The target was a bacterial universal stress protein.

Target sequence: MNVKKILWPTDFSKISEIALPHVKSMTQKYDAEIHIIYVIEDIAHHDGWYGAFEEKRVQELMEHANKTATKRLGQICEKYLEGCPLYIKHVAIGDPAKEILKLIEKEKVDLVVMASHGEKGIFRFGSVAEKVLKNSPIPVTIIPSEPDQ

Starting binder sequence: DDDKELLKLIKENPDEIKKVAKAAEDGKGSPVVVFKSEKLIDAASLYLLRVYGFLVIRQEDRRKKGSKNYKVKITVRKKDGKEAELYFNIQN

Modelled complex:
Amino acid sequence: MNVKKILWPTDFSKISEIALPHVKSMTQKYDAEIHIIYVIEDIAHHDGWYGAFEEKRVQELMEHANKTATKRLGQICEKYLEGCPLYIKHVAIGDPAKEILKLIEKEKVDLVVMASHGEKGIFRFGSVAEKVLKNSPIPVTIIPSEPDQ
Amino acid sequence: DDDKELLKLIKENPDEIKKVAKAAEDGKGSPVVVFKSEKLIDAASLYLLRVYGFLVIRQEDRRKKGSKNYKVKITVRKKDGKEAELYFNIQN
Repeated sequence: MNVKKILWPTDFSKISEIALPHVKSMTQKYDAEIHIIYVIEDIAHHDGWYGAFEEKRVQELMEHANKTATKRLGQICEKYLEGCPLYIKHVAIGDPAKEILKLIEKEKVDLVVMASHGEKGIFRFGSVAEKVLKNSPIPVTIIPSEPDQ
Repeated sequence: DDDKELLKLIKENPDEIKKVAKAAEDGKGSPVVVFKSEKLIDAASLYLLRVYGFLVIRQEDRRKKGSKNYKVKITVRKKDGKEAELYFNIQN
């Protein structure tokens, strides 16, 4: 298997970041590029309250979230990946598992490396990791994490 | 606030911002826009949202460690739901 593109999904939690040493190690060993995705969860699609907000206000919140996510991804790259090697940072609005799976197909990702839990996975195997693992067309490496770390 | 700084950058760089807006409206592959600061990406993104209602839905930064110059691609979703890709060279 020739691994040229490795994807790390994150929710910016300390739990999701336990995957970073493994992402770094695999990237170096494969001489691969790193793809990083953060998904802004679509509140209206998730719980049905979206119609109560003005579209303009919601879009400005999403624009600010995008700007914040881009800045935070840069900080993670600098701190944990010895600068930002060759990568694509992706910020998307939607369902996290669905957007991760779409990115895999669109960018022809070869390997996913992710934590088993994120911020919202306190009580069970993370629902995003479970959906990605079940539906991924490519190998997924799950780094075990304890809830609420 | 970051928005005040971005609004100032928009006013100070009208030609660059107008090139971005024209490229986004055309919806086709655009000429590469050269920015002297990565903050101009944020300024252009804010301008596209507030003036045209175009939301940045993806940003792809292709950078090597220590490089002052790098490439950025952003994808915007327009009001009609169609997407446009915009290409930038950052020359810090």

All structures and outcomes described here are a structural model's predictions, and none has been verified by measurement.

## Mutant 1: L55K

The first edit, L55K, was predicted to hurt binding severely. Binder L55, in strand 2, had rested against target M62, E63 and I93, and with lysine there the model could not place the binder reliably. Methionine and isoleucine offer a greasy surface, so a charged side chain was probably a poor substitute for leucine. The starting sequence remained the working design.

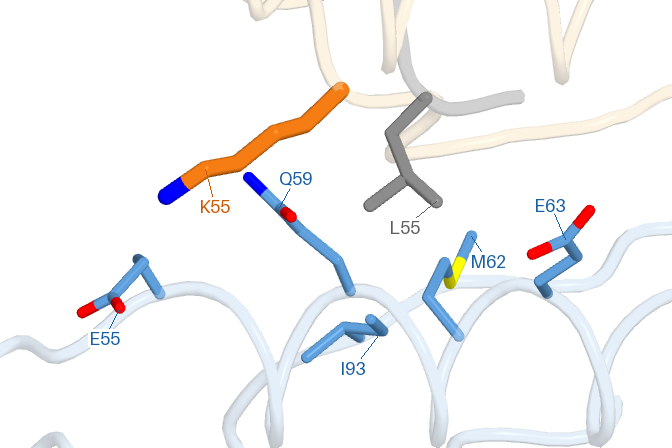
L55K near target M62, E63 and I93, with the old side chain in gray, the new one in orange and target residues in blue. Each close-up shows one of several predicted models, with close polar atoms joined by dashes; a bond that most other predictions lack is treated as absent in the text.

## Mutant 2: R58K

Per the model, R58K probably impaired recognition of the target. Binder R58, in strand 2, had sat close to the similarly charged target K106. The lysine lay against target I88 and H90 and formed a salt bridge with E107, but the whole binder shifted, gaining some contacts and losing those of its D3, D42 and L49 with target H64, K67 and E60, respectively. That rearrangement may have cost more than the new bridge returned. The edit was dropped.

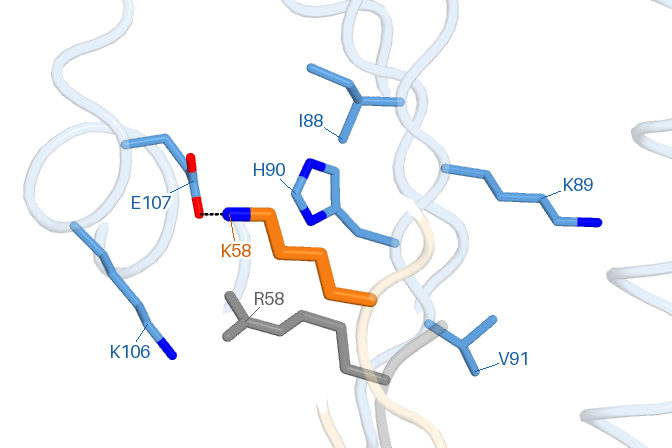
R58K with target I88, H90, K106 and E107.

## Mutant 3: D2N

The D2N mutant was expected to associate with the target about as readily as the working design. Binder D2, in the N-terminal loop, had only grazed target K67, and asparagine found no stable partner. Although binder L55 lost touch with target E63, the charge at position 2 seemed to matter little. The edit was not kept.

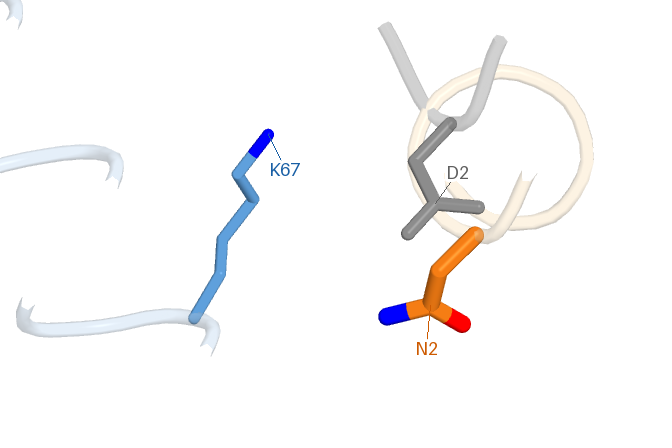
D2N beside target K67.

## Mutant 4: L49R

Next came L49R, which left predicted binding essentially unchanged. Binder L49, in helix 3, had lain across Q59, E60 and E63 of a target helix, whereas arginine leaned on target E55 and Q59. Several other contacts disappeared, including the salt bridge from binder R50 to target E60. Arginine's long hydrocarbon stem may have stood in for leucine. The working design kept L49.

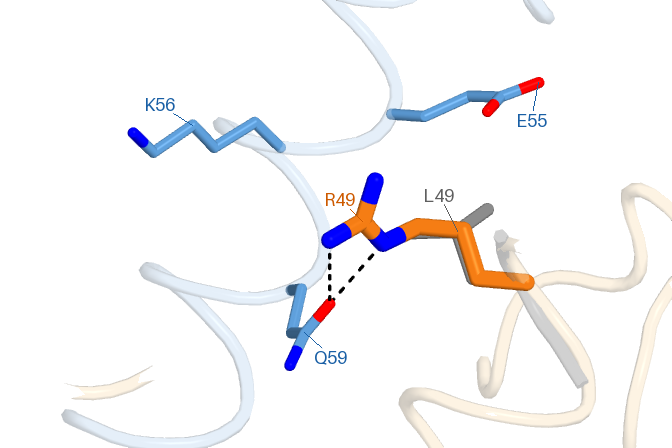
L49R near target E55, K56 and Q59, with the old binder laid onto the new pose.

## Mutant 5: R58Q

According to the model, R58Q probably left recognition intact. Glutamine removed the positive charge near target K106 but made no lasting contact of its own, and binder D3 lost its hydrogen bond to target H64. Arginine was evidently dispensable here, which suggested that the lysine mutant had suffered from its shifted pose. R58 stayed.

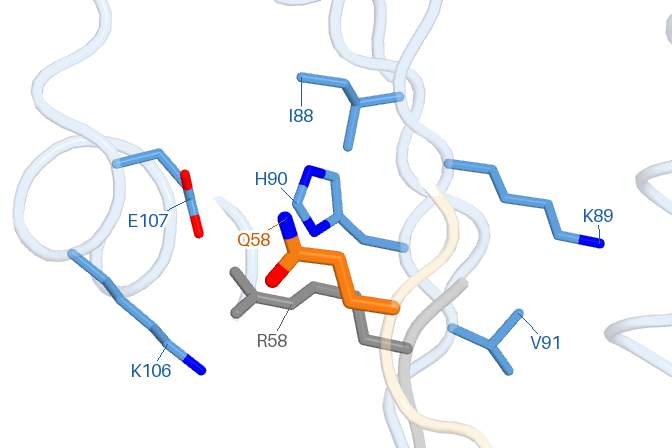
R58Q with target I88, H90, K106 and E107.

## Mutant 6: L6I

With L6I, the binder was predicted to associate about as readily as before. Leucine and isoleucine at this helix 1 position both packed against target K67, as might be expected of such similar side chains. Binder D2 gained a salt bridge to target K71, while binder D3 and R50 lost their links to target H64 and E60. The edit was set aside.

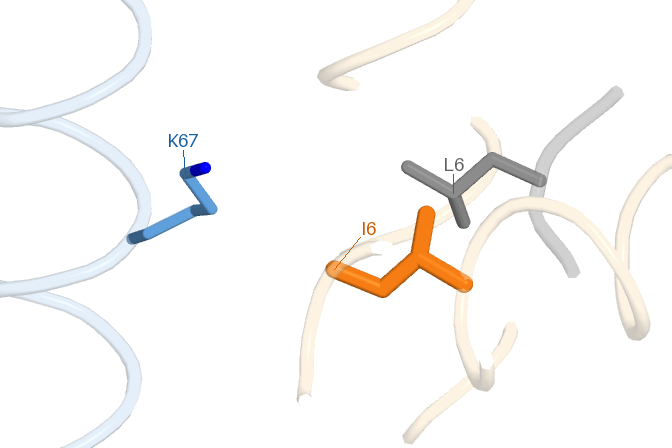
L6I beside target K67.

## Mutant 7: R63V

The R63V edit greatly helped predicted binding. Binder R63, in strand 2, had made only glancing contact with target L86 and Y87. Valine packed against Y87 and formed a backbone-to-backbone hydrogen bond with it, and binder Q59 gained a hydrogen bond to target N66, though the one from binder D3 to target H64 was lost. Valine's β-branched side chain favors an extended backbone, so it probably helped the binder's strand pair with the target's. This mutant became the working design.

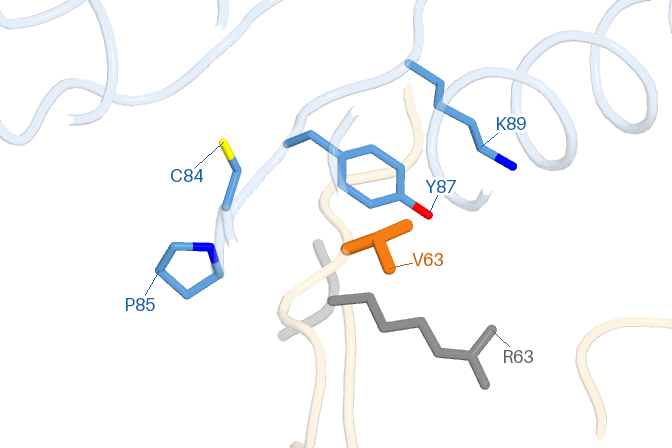
R63V with target C84, P85, Y87 and K89.

## Mutant 8: D3A

In the model, D3A probably made no difference to recognition. Binder D3, in helix 1, had formed a salt bridge with target K67, and alanine held no contact at all. Salt bridges exposed to water often contribute little, which may have been the case here. The edit was not carried forward.

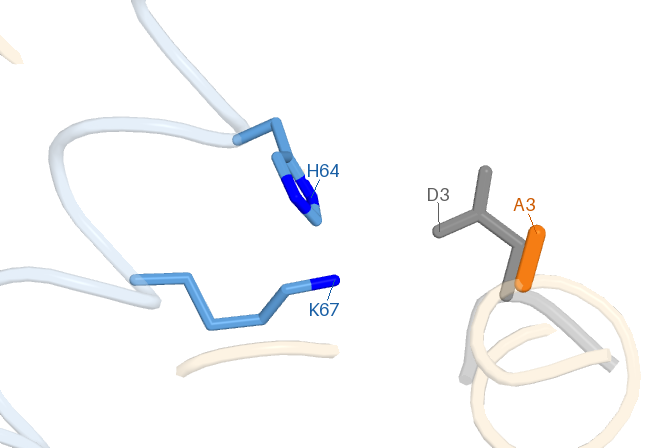
D3A near target H64 and K67.

## Mutant 9: E85Q

The E85Q variant was computed to bind about as readily as the working design. Neither glutamate nor glutamine at this position in binder strand 4 kept in contact with the target, so removing the charge had little to disturb. E85 was retained.

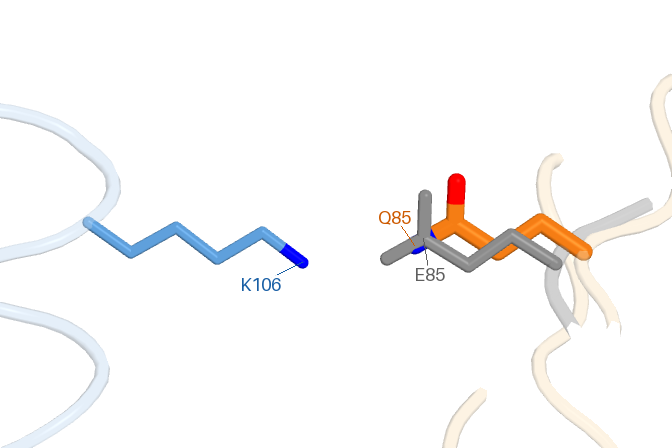
E85Q with target K106.

## Mutant 10: I57V

Turning to I57V, the model predicted no real change in binding. Binder I57, in strand 2, had hydrogen-bonded to target I93 through the backbone, and valine did the same. Both residues are β-branched and suit a strand, so the missing methyl group probably mattered little. A salt bridge also appeared between binder E85 and target K106, but the edit was not adopted.

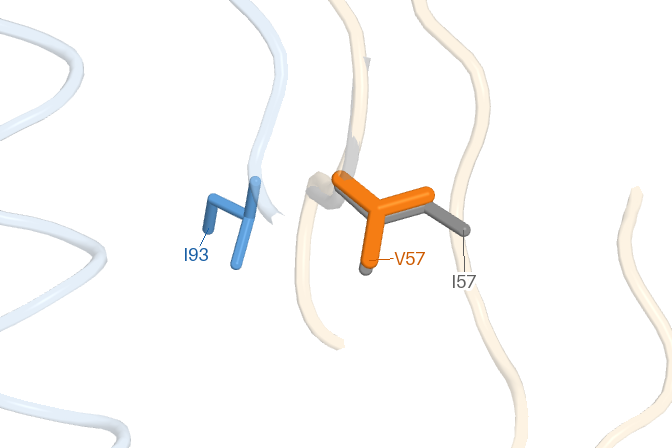
I57V beside target I93.

## Mutant 11: R62I

Per the model, R62I probably left recognition about where it was. Binder R62, in strand 2, had formed a salt bridge with target E33 and rested on target I88. Isoleucine kept only the I88 contact, and a few contacts elsewhere lapsed, including the hydrogen bond from binder Q59 to target N66. Its preference for strands may have offset those losses. The working design kept R62.

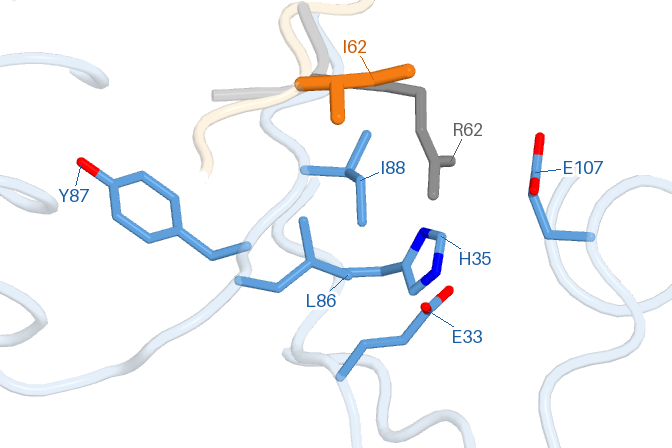
R62I with target E33, L86, Y87 and I88.

## Mutant 12: L6Q

The L6Q mutant was predicted to associate more readily than the working design. Binder L6 had packed against target K67, which glutamine only brushed. Elsewhere, binder D2 gained a hydrogen bond to target H64 and binder E85 a salt bridge to target K106, while binder D3 came close to the similarly charged target E63.

The contacts did not clearly explain the gain. Since isoleucine had changed nothing, a polar side chain may simply have suited the surroundings of a lysine better than a hydrophobic one. L6Q joined R63V in the working design.

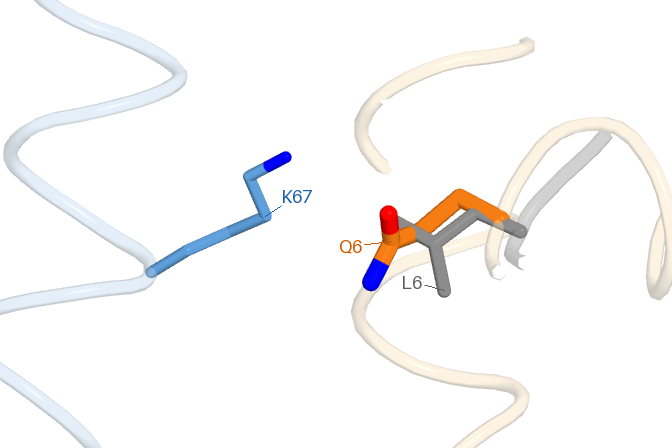
L6Q beside target K67.

## Mutant 13: Q59E

The next edit, Q59E, sharply weakened predicted binding. Binder Q59, in strand 2, had hydrogen-bonded to target N66 and paired its backbone with target V91. Glutamate kept both bonds, although binder D2 lost its contact with target H64, and binder D3 and D42 lost theirs with target K67. The local contacts did not account for so large a drop. One possibility was the cost of holding a negative charge in a partly enclosed spot between the target's helix and strand. The edit was rejected.

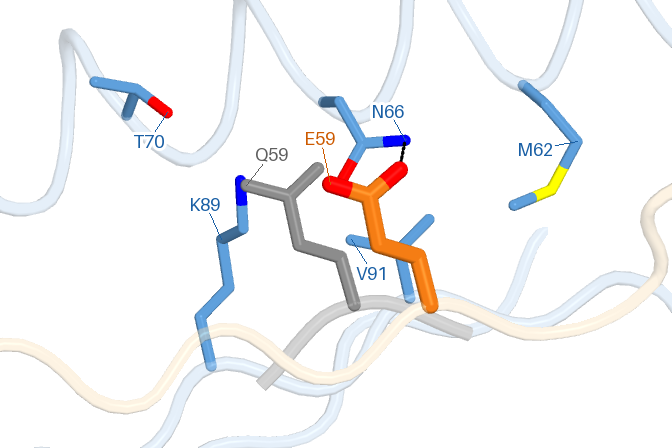
Q59E with target M62, N66, T70 and V91.

## Mutant 14: V63K

By the model's reckoning, V63K probably impaired recognition. Lysine preserved both the packing and the backbone hydrogen bond with target Y87, and binder Q6 gained a hydrogen bond to target K67, so lost contacts were not the explanation. Lysine and the original arginine are both long, flexible and positive, and both fared worse than valine. They may have supported the strand less well, or been ill suited to the nearby target K89. V63 stayed.

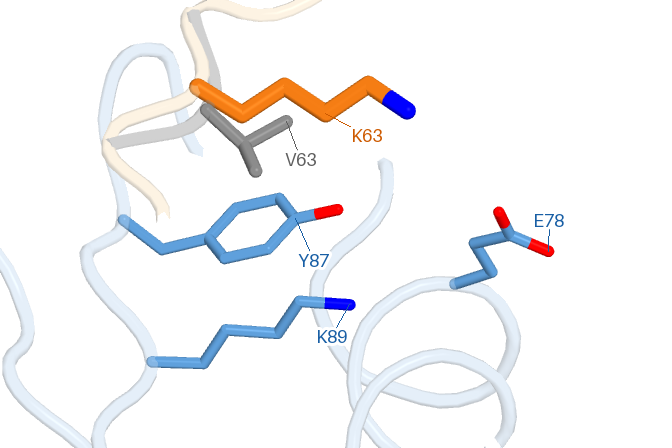
V63K with target E78, Y87 and K89.

## Mutant 15: E85Q

On a working design that now carried L6Q, the E85Q variant was again expected to bind about as readily as its parent. This time binder E85 had a salt bridge to target K106, which glutamine gave up. Binder E60 formed a bridge to K106 instead, amid other small changes, and may have compensated. The edit was again left out.

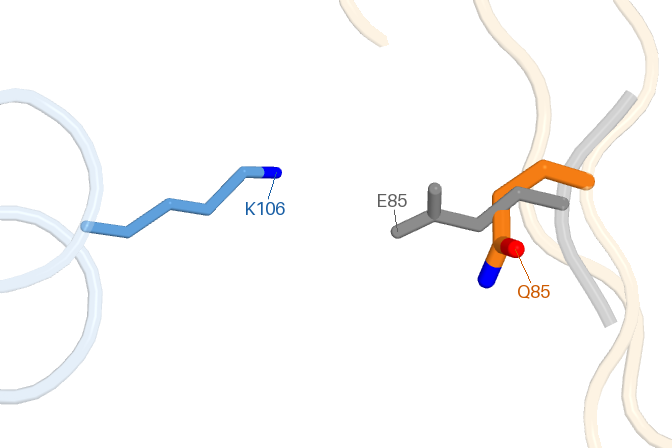
E85Q with target K106.

## Mutant 16: L49V

As for L49V, it was predicted to hurt binding. Valine touched the same target residues as leucine, Q59, E60 and E63. Some contacts appeared elsewhere, but binder L55 lost its packing on target E63 and binder R58 its salt bridge with target E99. Valine is shorter and less comfortable in a helix than either leucine or the tolerated arginine, which may explain why it alone fell behind. The edit was discarded.

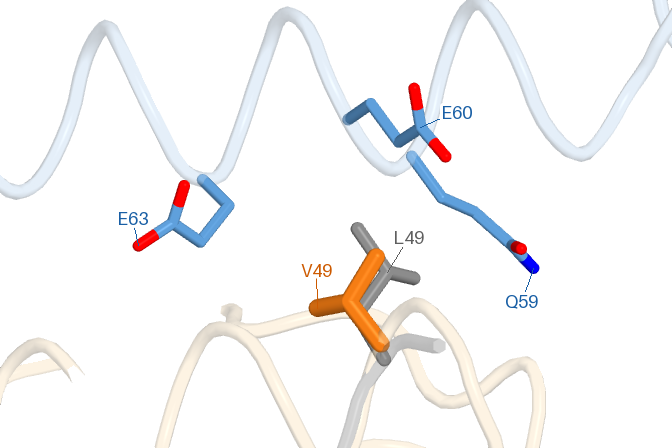
L49V with target Q59, E60 and E63.

## Mutant 17: D42E

The model suggested that D42E left recognition intact. Binder D42, in helix 3, had rested against target K67, and glutamate did likewise. With charge and contact preserved, one extra methylene apparently made little difference. The working design kept D42.

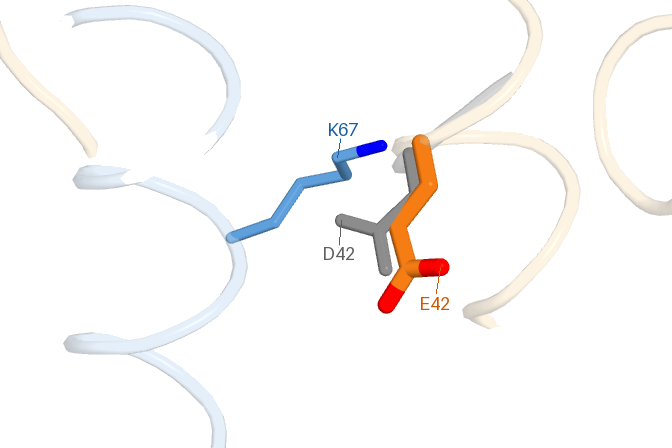
D42E beside target K67.

## Mutant 18: S45R

The S45R variant was predicted to associate more readily than the working design. Binder S45, in helix 3, had scarcely reached target E63. Arginine packed against target E63 and N66 and formed a salt bridge with E63, so its length and positive charge probably both suited this acidic helix face.

Binder V56 also gained a backbone hydrogen bond to target N66. At the binder's N-terminus, D2 and Q6 made new contacts with target K67, while the D2 bond to target H64 and the D3 bridge to K67 were lost. The edit was kept.

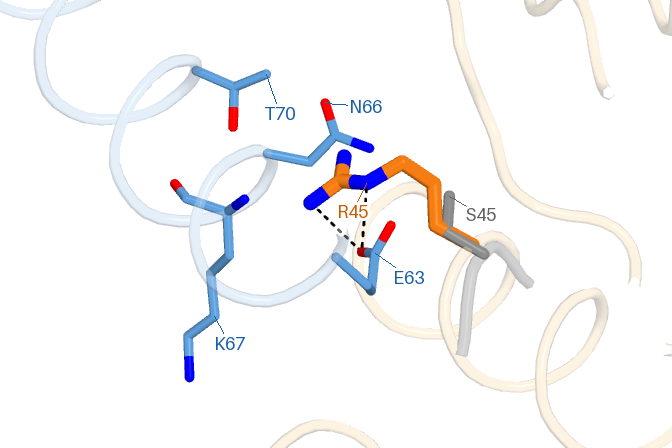
S45R with target E63, N66, K67 and T70.

## The final design

The best design carried L6Q, S45R and R63V. It was predicted to bind far better than the starting design, with a confidently modelled interface.

Final binder sequence: DDDKEQLKLIKENPDEIKKVAKAAEDGKGSPVVVFKSEKLIDAARLYLLRVYGFLVIRQEDRVKKGSKNYKVKITVRKKDGKEAELYFNIQN

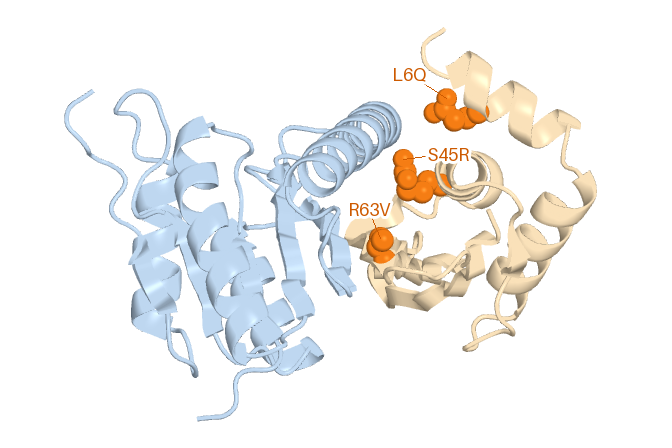
The whole final complex, with the target in pale blue, the binder in pale orange and the side chains that differ from the start as orange spheres.

## What the target wanted

The predictions favored a binder strand paired along the target's strand, with backbone hydrogen bonds from binder I57, Q59, D61, V63 and K65 to target I93, V91, K89, Y87 and P85, respectively. On this binder strand they favored compact, β-branched valine at 63, neutral glutamine at 59, and hydrophobic leucine at 55 against target M62 and I93.

Against the neighboring target helix, they favored arginine at binder position 45 to reach target E63, and leucine or arginine at 49. Near target K67, polar glutamine at binder position 6 was preferred to leucine.

The binder residues to avoid were, above all, lysine at 55 and glutamate at 59, along with arginine or lysine at 63, lysine at 58 and valine at 49. The salt bridges made by binder D3, R62 and E85 could each be removed with little predicted cost, so strand pairing and side-chain fit appeared to matter more than these individual charge pairs.